# Tuning a minibinder against a Paenibacillus ATPase

The surface this binder covers on its target, an ATPase from Paenibacillus (possibly a single domain of it), consists of a helix and the strands and loops beside it. It mixes charged side chains with aromatic and aliphatic ones. The 93-residue minibinder meets it mainly through its third and fourth helices.

Target sequence: MITSTTTLTMTRRFEFTAERVFDAWVNPEMMSKWLFNPEEKANFVENDFCVGGSYRIRDPKEGEAIGKYLEIDKPFKLVFTFQIPKYSETIDRITVLLEPIDGGCEMTFTQEIVVPHEQGWTTEDIEKAHREFRDGSEQGWNNMFDVLVKHLSNRNNPQK

Starting binder: MSKRELYEEIRRRLREAGTPLARKVLAIVEELYDPESEKGLSLDEFREFYAMVREGGIRPDLAYYAFKSVNALRAGDPEEALRALDKAIELAQ

Computed backbone of the complex, before any changes:
């Protein structure tokens, strides 16, 4: 399978500490609420949180997201692989960097997106596919980060 | 313009174009339309979009503008949706 890579980089400021944002990425209770949960329903999460450990999000029937942790430097850095096997055999590498700032933290999210080629693609086709994957992934991650902020804000506000 | 009116206008223009590629884009628009959506495609929906593009043999340049149009339709952004659609129809000739 012929592939190429394109890199998506997103920067987002949060009004929460790096520790809280990091916890949201790795704590199954939080992961189940915002990661790959567009309908915001109860979600399945298994998370063996150590270097070389694996995570699995969502029931396999619904298209699970899976990966392995490559590097952990709590609360500043997380590197892991990412795949949704229902859609592709490709495996992406994601890096999350959290830098403390006044009033919260700044997250730098980087995804090395592996794009499979179709037969006969030109250089122009590859460039358009790269833009499509970056733009589609960025939209999807922004949607999820909005849900993340919603749930982190709710923990500061008692219910109802 | 309501999202429903935008959706029907997109369908009308794709039908009027009438090419095989425009019909494939129309099928994708119909599959991914959600009258209740307030945002562009989720990550899963983007992956579903791309799977339909590959199955249909749609070139990446057309796919890119079809993506932009569907994404804007889902977000309720008529100006962006129709601008991207015009480009997609041009490429679908």

The structures here are computed rather than measured, so every effect on binding is a prediction too. Each mutant carries one substitution in the binder and is compared with the working design, the best sequence up to that point.

## 1. A63S

Ala63, in binder helix 4, only grazes the target's Glu132. Serine here is predicted to weaken binding greatly, and the mutant cannot be placed reliably on the target. So slight a contact does not explain the loss; perhaps serine, more polar and a poorer helix former, unsettles the binder itself.

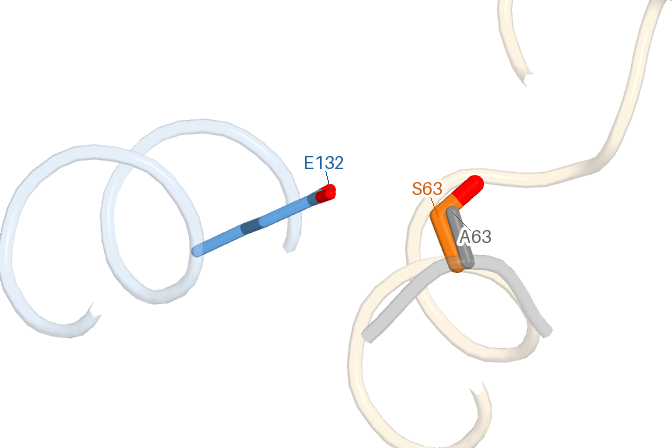
A63S near target Glu132, with the old side chain in gray, the new one in orange and the target in blue. These views use one predicted model apiece and draw its polar contacts as dashes; some don't hold up in repeat predictions, and the text doesn't count them.

## 2. D61E

This substitution lengthens Asp61, a helix 4 residue resting against the target's Lys128. The mutant is far inferior by the score and has no dependable binding pose. Since the charge is unchanged, the shorter side chain may matter for local geometry near the start of the helix.

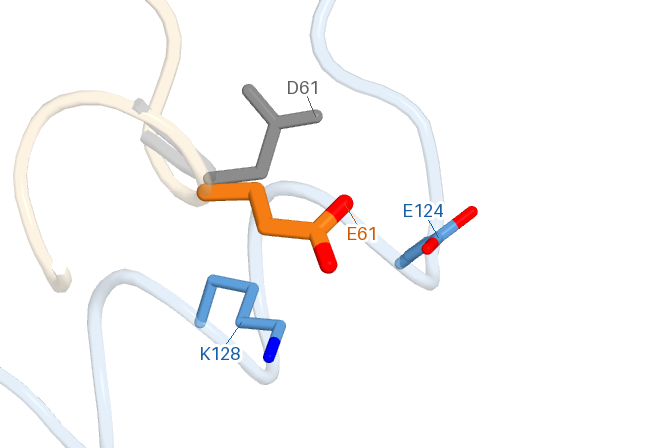
D61E with target Glu124 and Lys128.

## 3. D44I

Asp44, in binder helix 3, forms a salt bridge with the target's Arg58. With isoleucine in its place, the mutant is expected to be a much stronger binder, and it becomes the working design.

Ile44 gives up the salt bridge and lies against the target's Ile84 and Tyr87. Burying nonpolar surface probably repays more than an ion pair that competes with water. The gain comes even though binder Glu45 now sits near the like-charged target Glu39.

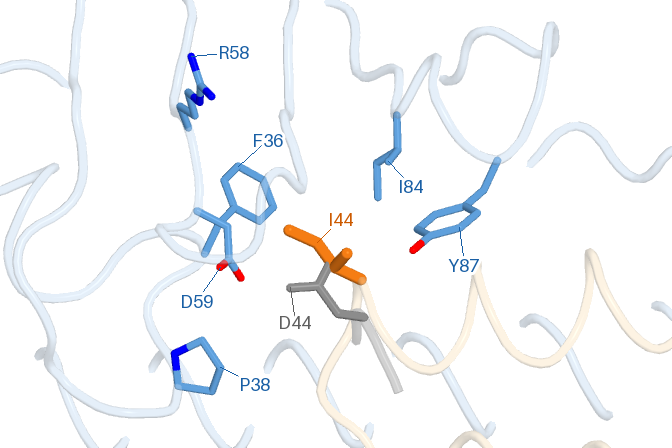
D44I among target Phe36, Arg58, Ile84 and Tyr87.

## 4. P60D

In helix 4, Pro60 nestles against the target's Trp121, Asp125 and Ala129. By the model, the aspartate mutant is much less likely to bind. No convincing pose emerges, plausibly because a ring suited to tryptophan has given way to a negative charge beside Asp125.

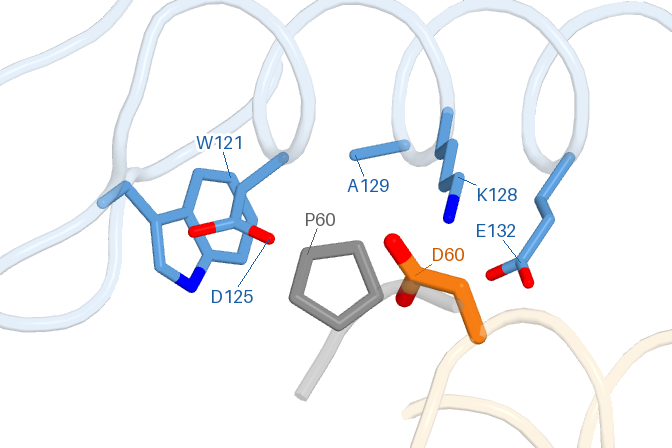
P60D with target Trp121, Asp125 and Ala129.

## 5. E48I

Glu48 of helix 3 leans on the target's Tyr87. Isoleucine is predicted to weaken binding sharply, leaving the binder's placement uncertain. The tyrosine contact alone does not account for this, though the position may be exposed enough to prefer a long, flexible side chain with a polar tip.

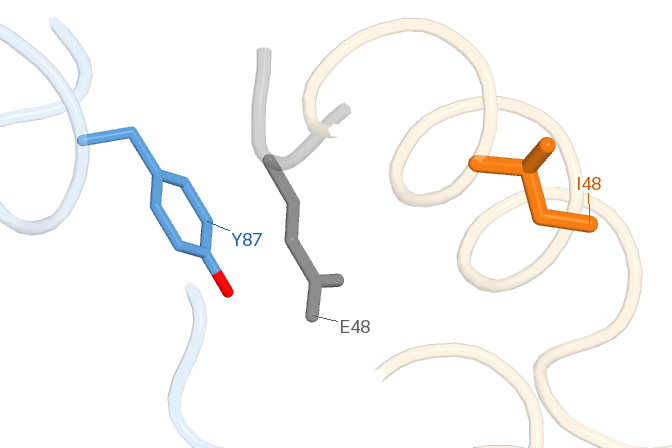
E48I beside target Tyr87.

## 6. L43D

Leu43 reaches from helix 3 into a pocket formed by the target's Phe36, Phe82, Ser137, Trp141 and Met144. A far weaker binder is expected with aspartate there. The mutant finds no reliable pose, most likely because stripping water from a carboxylate to bury it among hydrophobic groups is very costly.

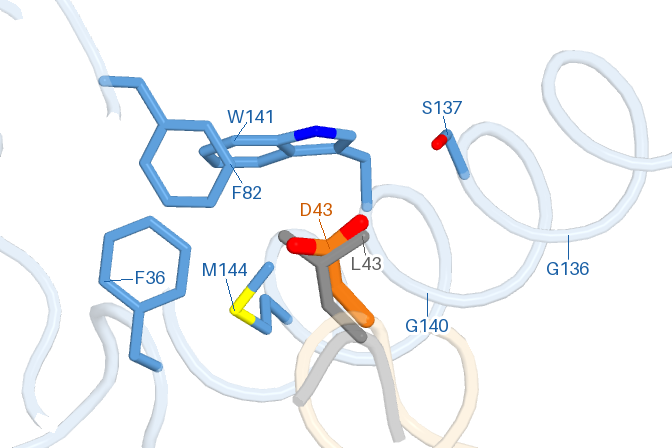
L43D among target Phe36, Phe82, Trp141 and Met144.

## 7. Y50R

Tyr50, also in helix 3, lies across the target's Glu132 and Phe133. Arginine is predicted to strengthen binding, so the working design now carries D44I/Y50R.

Arg50 keeps both contacts and adds a salt bridge to Glu132. Its long stem seems to stand in for the ring while its tip complements the acid. Other shifts may contribute: binder Tyr64 gains a hydrogen bond to target Asp135, and binder Glu45 no longer sits close to target Glu39.

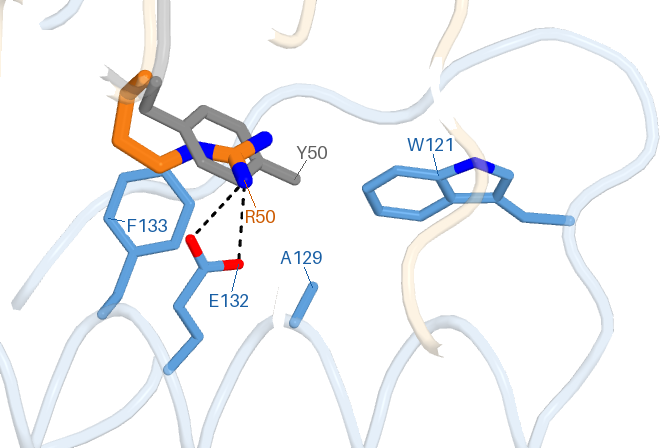
Y50R with target Glu132 and Phe133.

## 8. R54K

Arg54 of helix 3 touches the target's Pro116 and pairs with its Glu118. Lysine leaves predicted binding about the same, and the working design keeps arginine. Lys54 still touches Glu118 but loses the salt bridge and the proline contact, which suggests that neither contributes much.

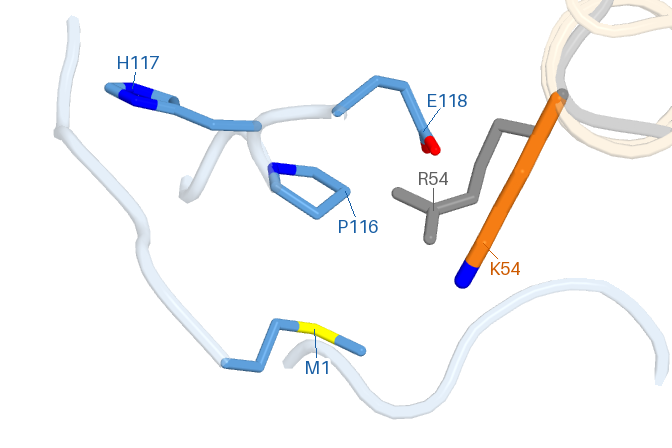
R54K near target Pro116 and Glu118.

## 9. E48R

Here the charge is reversed at binder Glu48, the neighbor of target Tyr87. By the score, the mutant is level with the working design, and it is not carried forward.

Arg48 retains the tyrosine contact and forms a salt bridge with target Glu62, to no evident benefit. With either charge tolerated and isoleucine disfavored, length, polarity or helix preference probably matters more than sign.

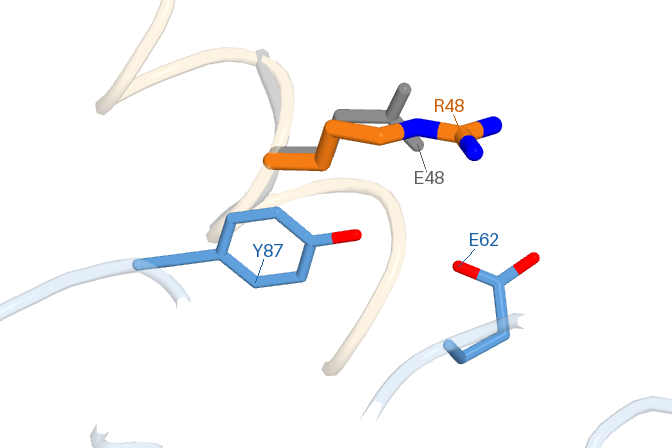
E48R with target Glu62 and Tyr87.

## 10. I44S

In the working design, Ile44 sits against the target's Phe36 and Ile84. Serine makes binding less likely, by the model, so isoleucine stays.

Ser44 instead meets target Glu62 and hydrogen bonds to its backbone, while binder Arg47 loses touch with target Ile84. Both serine and aspartate trail isoleucine despite finding polar partners, pointing to nonpolar packing as this position's main job.

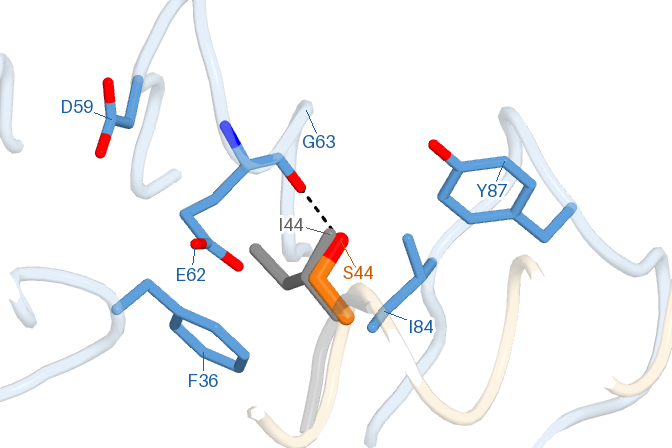
I44S among target Phe36, Glu62 and Ile84.

## 11. Y64W

Tyr64 of helix 4 lies along the target's Lys128, Arg131 and Glu132, with hydrogen bonds to Arg131 and Asp135. The tryptophan mutant is inferior by the score.

Trp64 still meets Arg131 and Glu132 and makes a backbone hydrogen bond with the latter, but the tyrosine's hydrogen bonds are gone. Binder Arg50 and Phe67 also lose some packing, so the bulkier ring may disturb its neighbors' fit.

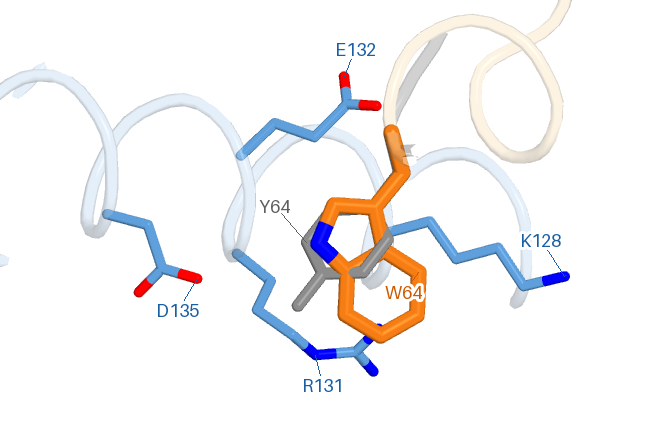
Y64W with target Lys128, Arg131, Glu132 and Asp135.

## 12. F67Y

Phe67, in helix 4, covers the target's Glu132, Asp135 and Gly136. The tyrosine version is expected to bind about equally well, and phenylalanine is retained. Tyr67 touches the same residues, so the ring appears to do the work, with little added by the hydroxyl.

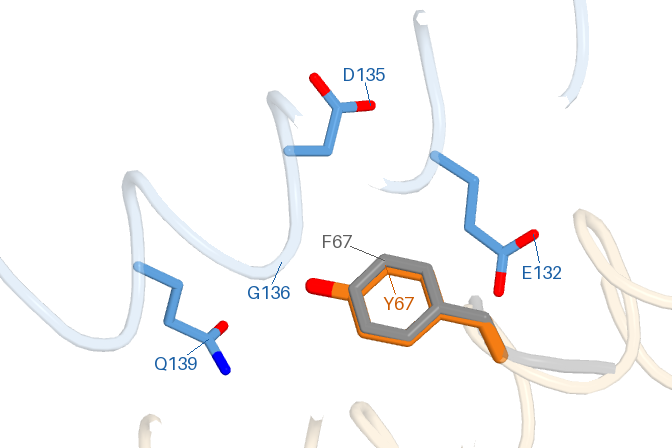
F67Y beside target Glu132, Asp135 and Gly136.

## 13. F46K

From helix 3, Phe46 presses on the target's Glu132, Phe133 and Gly136. Lysine is predicted to weaken binding severely, and no trustworthy pose results. Glycine leaves a shallow space on a helix that a ring can fill, whereas a flexible, charged chain probably fits it poorly, even with an acid nearby.

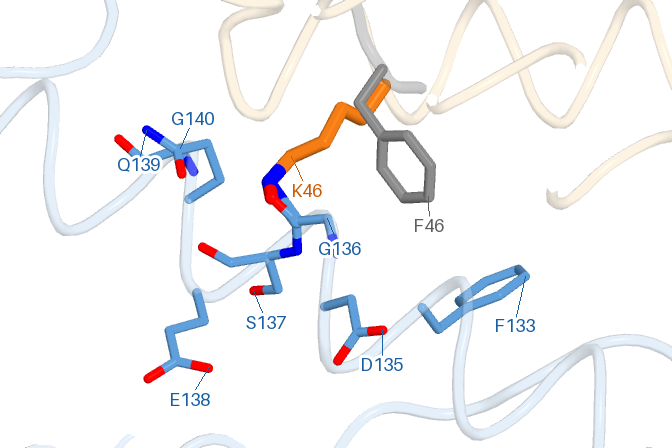
F46K with target Phe133, Gly136 and Ser137.

## 14. F49R

Phe49 of helix 3 makes only glancing contact with target Glu132. Replacing it with arginine gives a mutant that is far inferior by the score.

Arg49 does form a salt bridge with Glu132. However, binder Leu41 and Tyr64 lose their hydrogen bonds to target Gln139 and Asp135, respectively, and binder Leu43 parts from target Phe82. Phe49 may support the binder's own packing and so hold other interface residues in place.

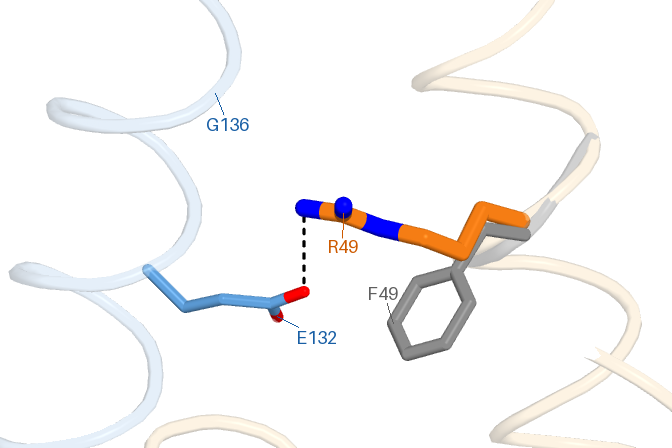
F49R near target Glu132 and Gly136.

## 15. K39D

Lys39, in a binder loop, rests against the target's Asn143. The aspartate mutant is expected to be a weaker binder and is set aside. Asp39 hardly reaches Asn143, and binder Ile44 loses contact with target Ile84. Shorter reach is one possible cause, and repulsion from the nearby target Asp146 is another.

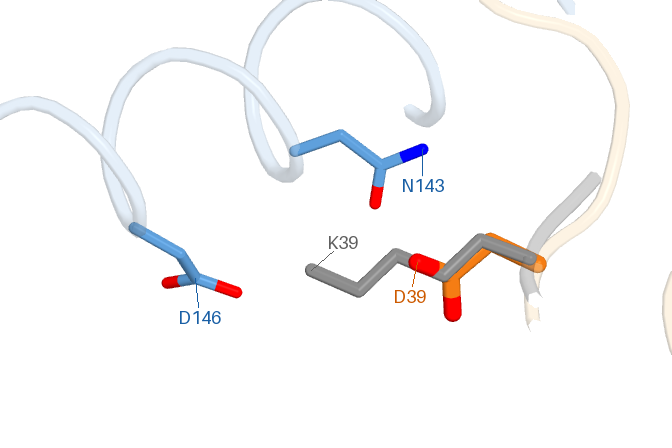
K39D with target Asn143 and Asp146.

## What this target wants from a binder

The best design of the series is D44I/Y50R, predicted to bind much more strongly than the start, with a confidently modeled interface.

Final binder: MSKRELYEEIRRRLREAGTPLARKVLAIVEELYDPESEKGLSLIEFREFRAMVREGGIRPDLAYYAFKSVNALRAGDPEEALRALDKAIELAQ

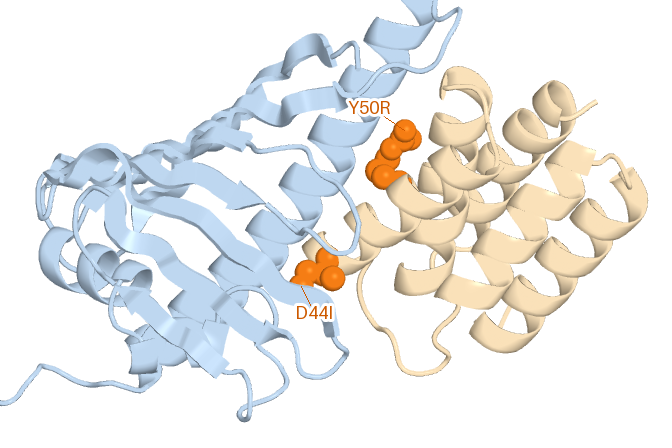
The final complex, with the target in pale blue, the binder in pale orange and the substituted side chains, Ile44 and Arg50, as orange spheres.

The predictions favor a hydrophobic center on binder helix 3: Leu43 in the target's aromatic pocket, Ile44 against target Phe36 and Ile84, and Phe46 over target Phe133 and Gly136. Beside it they favor arginine at position 50, which both packs and pairs with target Glu132. On helix 4, the preferred residues are Pro60 against target Trp121, a hydrogen-bonding tyrosine at 64, and either phenylalanine or tyrosine at 67. Position 48 accepts glutamate or arginine, and position 54 arginine or lysine.

The predictions argue against putting charge into the hydrophobic center, an acid at binder position 39 or 60, isoleucine at 48 or tryptophan at 64. They also favor keeping the binder's Phe49, Asp61 and Ala63, although these touch the target little. A new salt bridge looks most promising where the surrounding packing is preserved.